Interface mutations in a nanobody against a YdhG-like protein

The target was a YdhG-like domain-containing protein from Actinomycetota, possibly one domain of a longer chain. The site lay mainly on its beta strands and neighboring loops, with a little helix.

Target sequence: MDEVEKVLAARAPGIAALARRACTLALDVFPDAVVTADADNIGFGAGRGYRGLVFVVTPQRAHVTLGIARGVGLPDPAGLLEGAGKVHRHVKIRGEADLDRPELRALMVAAVSASQ

Starting nanobody (VHH): EVQLLESGGGEVQPGGSLRLSCAASGFLISLNAVSWYRQAPGKQREWVSTIDWLEEIVYAESVKGRFTISRDNAKNTLYLQMSSLRAEDTAVYYCAKEKFDYDGETYVPDSWGQGTLVTVKP

Computed backbone of the complex, before any changes:
Amino acid sequence: MDEVEKVLAARAPGIAALARRACTLALDVFPDAVVTADADNIGFGAGRGYRGLVFVVTPQRAHVTLGIARGVGLPDPAGLLEGAGKVHRHVKIRGEADLDRPELRALMVAAVSASQ
Amino acid sequence: EVQLLESGGGEVQPGGSLRLSCAASGFLISLNAVSWYRQAPGKQREWVSTIDWLEEIVYAESVKGRFTISRDNAKNTLYLQMSSLRAEDTAVYYCAKEKFDYDGETYVPDSWGQGTLVTVKP
Repeated sequence: MDEVEKVLAARAPGIAALARRACTLALDVFPDAVVTADADNIGFGAGRGYRGLVFVVTPQRAHVTLGIARGVGLPDPAGLLEGAGKVHRHVKIRGEADLDRPELRALMVAAVSASQ
Repeated sequence: EVQLLESGGGEVQPGGSLRLSCAASGFLISLNAVSWYRQAPGKQREWVSTIDWLEEIVYAESVKGRFTISRDNAKNTLYLQMSSLRAEDTAVYYCAKEKFDYDGETYVPDSWGQGTLVTVKP
């Protein structure tokens, strides 16, 4: 958790608050997650030898990115997942309303279920 | 202070194999997309392969089936196992840290290693 706060402290207060909310949601959906971080990214995974990440929260300049494992195979009726090209499976979080969507929580629950 | 240090290049006969390594510091390979690129003499640098934090792997068509990208997260090191090498594989090989470009909705490299030369003899 201290490493998470270091990532967030380097960001604008609004982005940091939004990223913190995304991390809280990730831990609510995935309470047994092992949390890892570097200067830019916060990962949530099963902890098996650094494999098994399910979510990565990345604060950007104007939004927060939520990366979701195996997003292509997940049910996404609201079309929340974005991505083109090589390795795009993410949800853009631009405000608190995006985090309040039940469709986002459902997608995240499906991702955790698929990882087990 | 992202750093990427490639090694393992050399001279090899056609059909031979080499394994390239890229030691990373200043970021975690486990949380990022990382790639190999190559630049043949007189050509533009071209993408070879990417592995992301999902461990999803993609290859350029020209190397598919012959090259294998992998990583060791504990050593923070990226690898490229090259086999069935051909003269057209001769190039300086670079590893790169990718950053997601939200305008283009794709990864673009934002940090490079110094490169390691692979020469496949005619």

All structures and binding effects here were predicted by computation, and none was measured. Numbering runs sequentially along each chain rather than by an antibody scheme, and residues belong to the nanobody unless labeled as the target's. Each variant was built on and compared with the incumbent, the best design up to that point.

The first variant combined L31K in CDR1 with Y102S in CDR3. L31 had rested against target A37, D38, N41 and L53, and Y102 against target Q60, T65, H90 and K92. The calculation strongly disfavored the pair and could not place the nanobody reliably. Burying a charge and removing an aromatic ring could each have contributed.

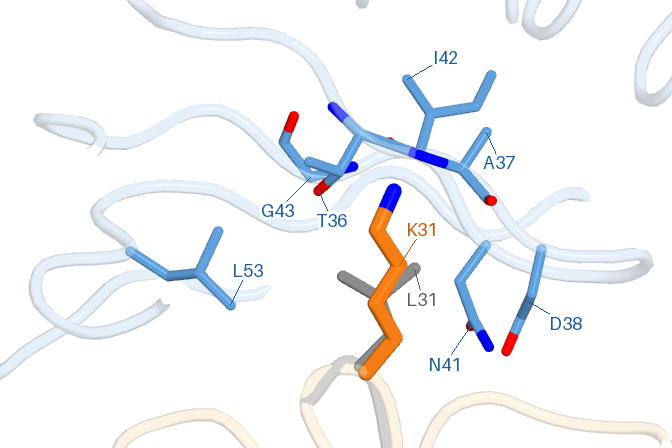
L31K laid onto the earlier pose near target A37, D38, N41 and L53, with the old side chain gray, the new one orange and target residues blue. In every panel, a dashed line is a polar contact in that particular model; the description keeps to bonds found in a majority of the models.

Next came S30I in CDR1, with F100L and E105D in CDR3. S30 had grazed target L53, F100 had leaned on target H90, and E105 had sat near the similarly charged target E82. This variant outperformed the start in silico and became the incumbent. I30 reached target G49, Y50 and L53, while L100 met target Q60, T65 and H88. D105 remained near target E82 but formed a salt bridge with target K92. Added nonpolar packing and charge pairing plausibly helped, though their shares could not be separated.

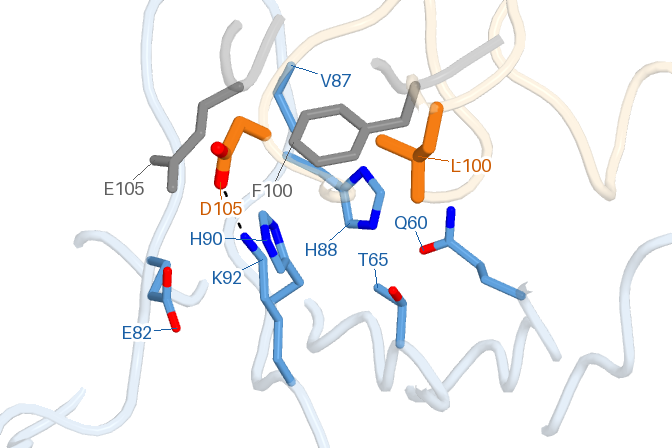
E105D and F100L with target Q60, T65, E82, H88, H90 and K92.

W53F in CDR2 was then tried with L100I and D103R. W53 had touched target F55, V56, G67 and H88, L100 had touched target Q60, T65 and H88, and the D103 backbone had hydrogen-bonded to target K92. The set was predicted to be harmful. F53 contacted target L53, V56 and H88, I100 kept only target H88, and R103 had no stable partner. Backbone bonds to target Q60 and H90 also vanished, suggesting that CDR3 had loosened.

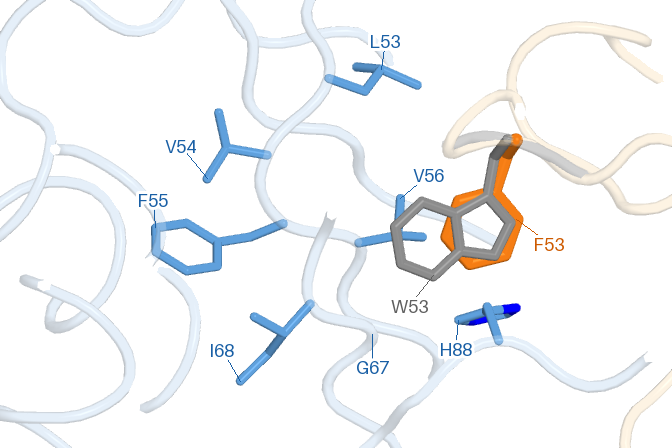
W53F among target L53, F55, V56, G67 and H88.

Another variant carried L28G, I30S and D103E. L28 had held target D38 through packing and a backbone hydrogen bond, I30 had covered target G49, Y50 and L53, and D103 had bonded to target K92. It underperformed badly in silico, with no dependable binding arrangement. Stripping two hydrophobic side chains from CDR1 was a likely cause.

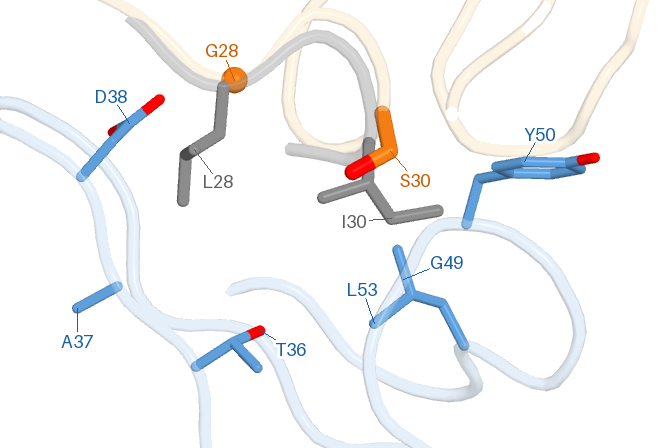
I30S and L28G beside target D38, G49, Y50 and L53.

E56N changed a CDR2 residue that had only brushed target R70, G71 and H88. It was predicted to be harmless but no improvement, so the incumbent stayed. N56 and D52 both gained contact with target H88, apparently too little to matter.

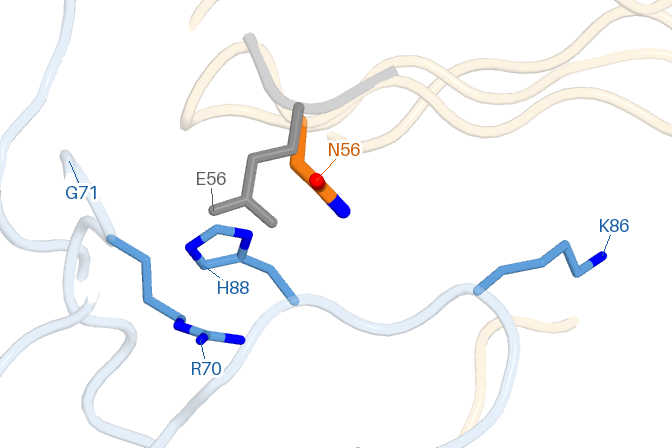
E56N near target R70, G71, K86 and H88.

E98G removed a CDR3 side chain with no persistent target contact. The calculation was indifferent, and the mutation was not kept. G98 also found no partner, and small contact shifts elsewhere, mostly around target K86, had no evident net effect.

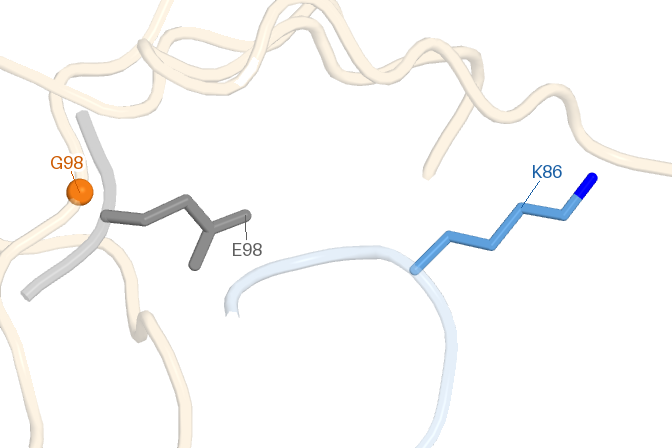
E98G shown with target K86.

W53I and L100N replaced the tryptophan lying on target F55, V56, G67 and H88 and the leucine lying on target Q60, T65 and H88. The pair was disfavored by the calculation. I53 retained only target V56, N100 merely skimmed target T58 and Q60, and hydrogen bonds from N32 to target N41 and D101 to target Q60 disappeared. Isoleucine probably could not cover the ring's footprint, nor polar asparagine match leucine's packing.

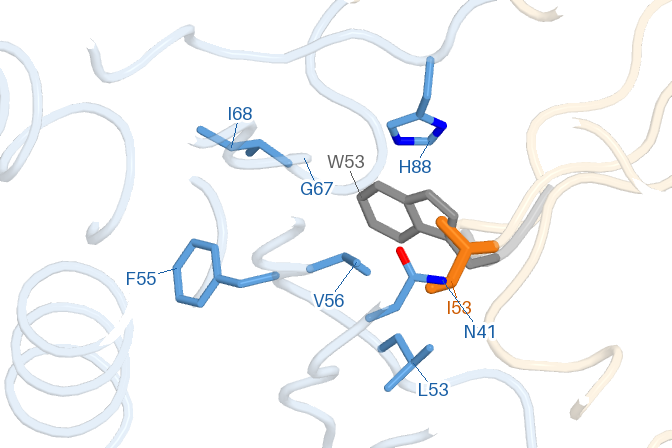
W53I among target F55, V56, G67 and H88.

L31I was paired with D101K. L31 had contacted target T36, A37, D38 and N41, and the D101 backbone had bonded to target Q60. This variant underperformed in silico. I31 kept most contacts, trading target T36 for L53, but both K101 and L100 lost hold of target Q60. Either a disturbed CDR3 or isoleucine's different branching could have been responsible.

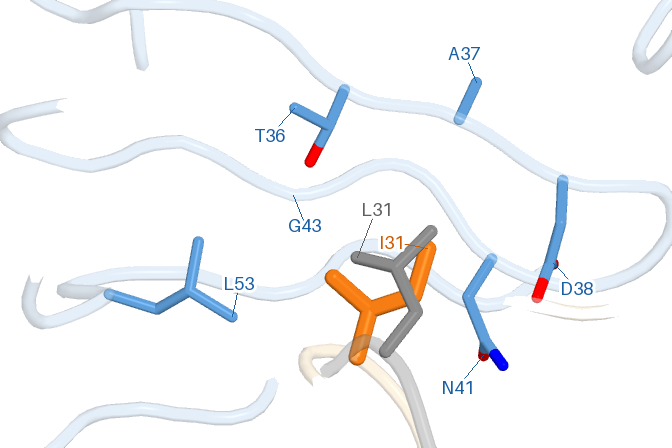
L31I against target T36, A37, D38, N41 and L53.

L54P altered a CDR2 leucine that had touched target L53, I68, A69 and H88. The mutation was predicted to be helpful and was carried forward. P54 sat against target A69 and R70, and neighboring W53 gained target I68 and A69. Replacing the bulky leucine may have let the tryptophan settle more fully.

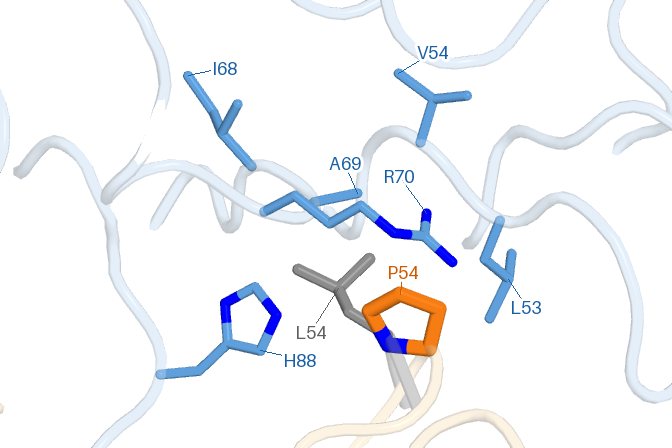
L54P beside target L53, I68, A69, R70 and H88.

On that incumbent came N32L and D105Y. N32 had hydrogen-bonded to target D38 and N41, and D105 had paired with target K92. The combination was predicted to be very harmful, and no trustworthy complex emerged. Leucine's side chain cannot make those hydrogen bonds, and tyrosine cannot replace the salt bridge, so either loss might have mattered.

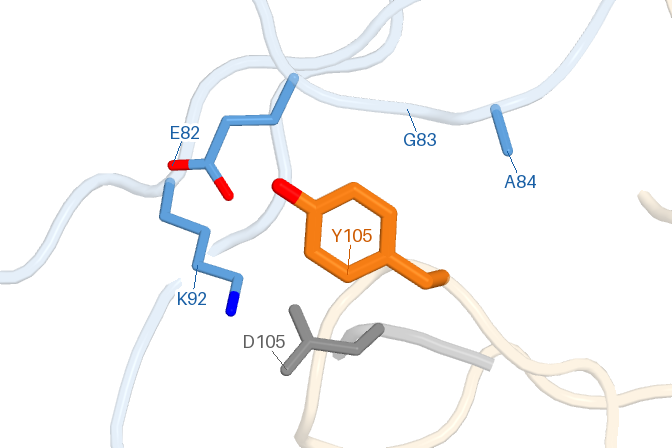
D105Y near target E82, G83, A84 and K92.

Y102K and D105S changed a tyrosine that by then rested on target R61 and the aspartate near target E82 and K92. Together they were predicted to be harmless, without displacing the incumbent. K102 had no lasting contact, and S105 only grazed target V87. Losing attraction to target K92 may have been offset by relief from target E82. This tolerance also cast suspicion on N32L in the preceding variant, although tyrosine's bulk remained a possibility.

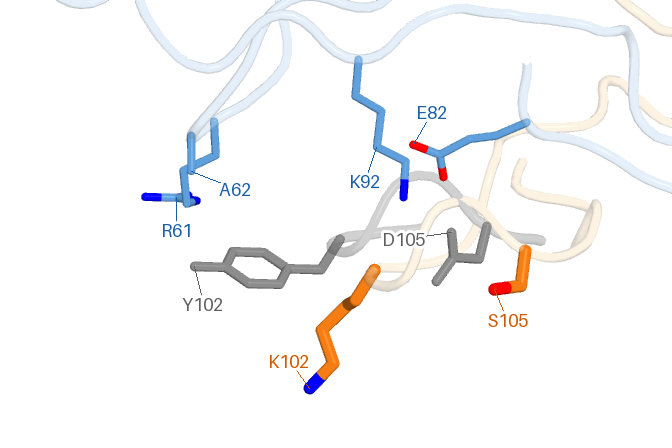
D105S and Y102K with target R61, E82 and K92.

L28G was next combined with E56N. L28 had gripped target D38, while E56 now lay against target H88. The calculation disfavored this variant. G28 scarcely reached target D38, although N56 bonded to the backbone of target G85 and K86. Since E56N alone had been neutral earlier, the missing leucine was the likelier cost.

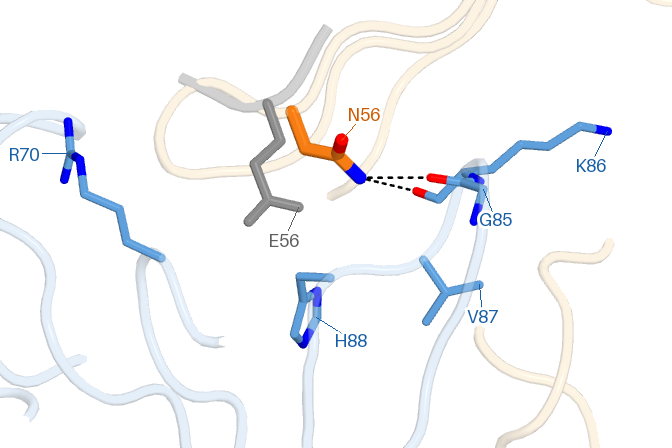
E56N alongside target G85, K86, V87 and H88.

P54D was also combined with E56N. P54 had contacted target A69 and R70, and E56 target H88. The pair outperformed the incumbent in silico by a wide margin and replaced it. D54 kept target A69 and hydrogen-bonded to the backbone of target R70. N56 and D52 bonded to the backbone of target G85 and H88, respectively, and T50 met target K86. Aspartate can accept a hydrogen bond that proline's side chain cannot, a plausible source of the gain, but P54D was never tested alone.

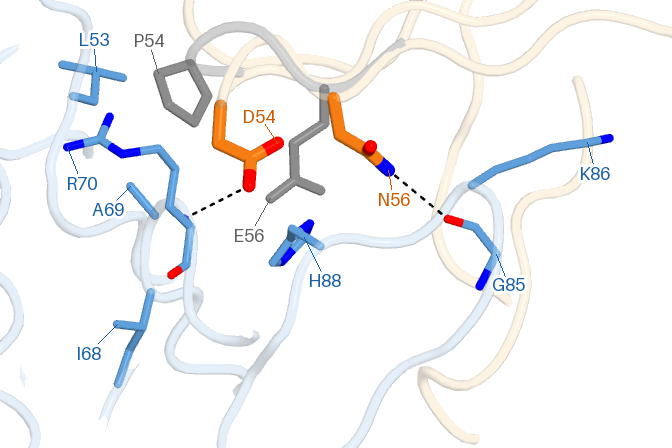
P54D and E56N with target A69, R70, G85, K86 and H88.

L31S shortened the leucine nestled against target T36, A37, D38 and N41. This single mutation was strongly disfavored by the calculation, leaving the nanobody's placement uncertain. Serine could in principle keep the backbone bond to target N41, so the leucine's nonpolar bulk was probably what counted.

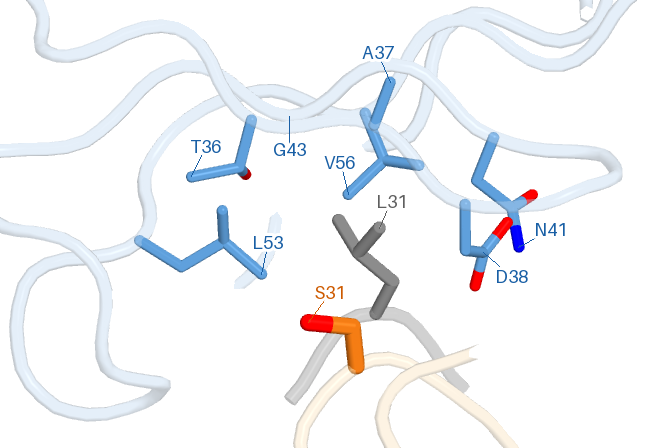
L31S facing target T36, A37, D38 and N41.

L31H and L100R changed that same leucine and the one then touching target Q60, T65 and V87. In silico the variant underperformed severely, yielding no convincing complex. That fitted the other polar replacements at position 31, though a long, charged arginine could also have disrupted CDR3 packing.

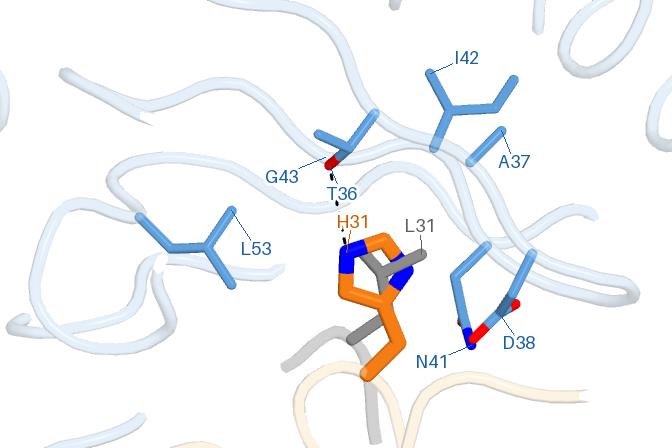
L31H near target T36, A37, D38 and N41.

I30T, Y102R and D105S were tried together. I30 had touched target L53, Y102 target R61, and D105 target K92. The trio was predicted to be harmful. T30 made only glancing contact with target L53, R102 brought positive charge close to target R61, and S105 lacked the salt bridge. Because Y102K with D105S had been tolerated, reduced packing at position 30 or repulsion specific to arginine's placement seemed the likeliest explanation.

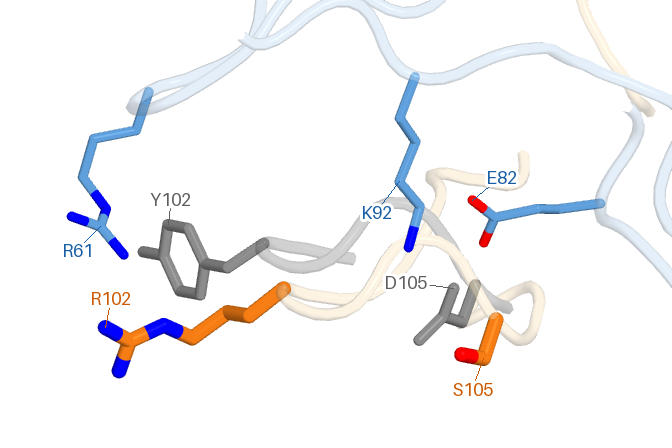
Y102R and D105S with target R61, E82 and K92.

V58A in CDR2 came with D101G and Y107E in CDR3. V58 had touched target K86, D101 had bonded to target Q60, and Y107 had lain across target K86 and V87 while hydrogen-bonding to target H88. The calculation heavily disfavored the set. A58 still reached target K86, but G101 lost its bond and E107 only packed against target H88. Losing the ring and making the loop more flexible may both have hurt.

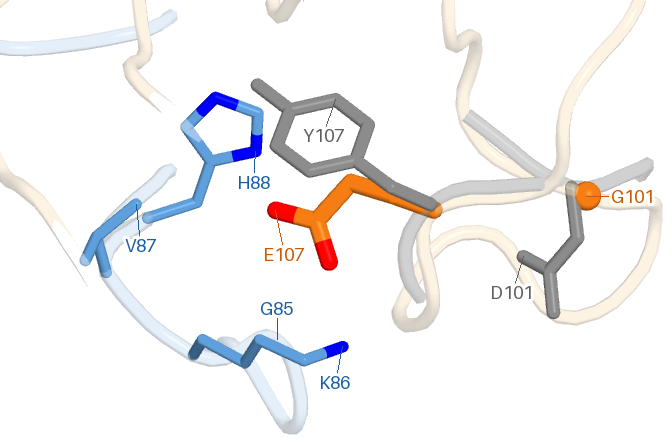
Y107E and D101G with target G85, K86, V87 and H88.

The best design overall was the incumbent established by P54D and E56N. It differed from the start by S30I, L54D, E56N, F100L and E105D, far outperformed it in silico, and had a confidently predicted interface.

Final sequence: EVQLLESGGGEVQPGGSLRLSCAASGFLIILNAVSWYRQAPGKQREWVSTIDWDENIVYAESVKGRFTISRDNAKNTLYLQMSSLRAEDTAVYYCAKEKLDYDGDTYVPDSWGQGTLVTVKP

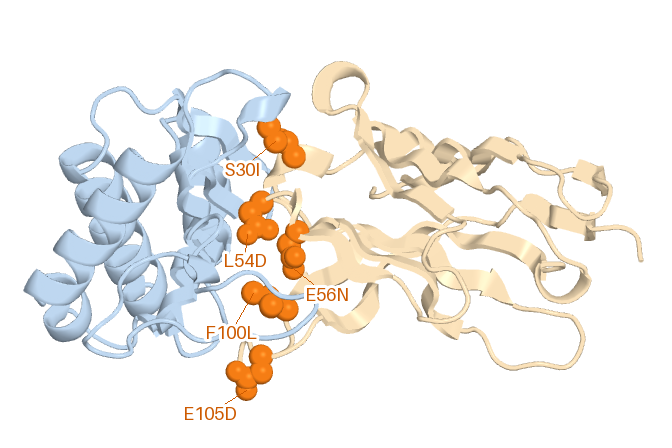
The whole final complex, with the target pale blue, the nanobody pale orange and side chains differing from the start as orange spheres.

For this target, the predictions favored hydrophobic CDR1 side chains, most clearly L31 against target T36 to D38 and N41, supported by L28, I30 and the hydrogen-bonding N32. In CDR2 they favored the broad W53 ring over the patch around target V56 and G67, with short polar residues at 52, 54 and 56 bonding to the target's backbone. In CDR3 they favored L100 and Y107 for packing, plus backbone bonds to target Q60, H90 and K92, while positions 98, 102 and 105 tolerated some change. They argued most directly against a small polar residue at 31. With less certainty, because those mutations came in groups, they also argued against shrinking 28, 30, 53 or 107, replacing N32 or D101, and making position 100 polar.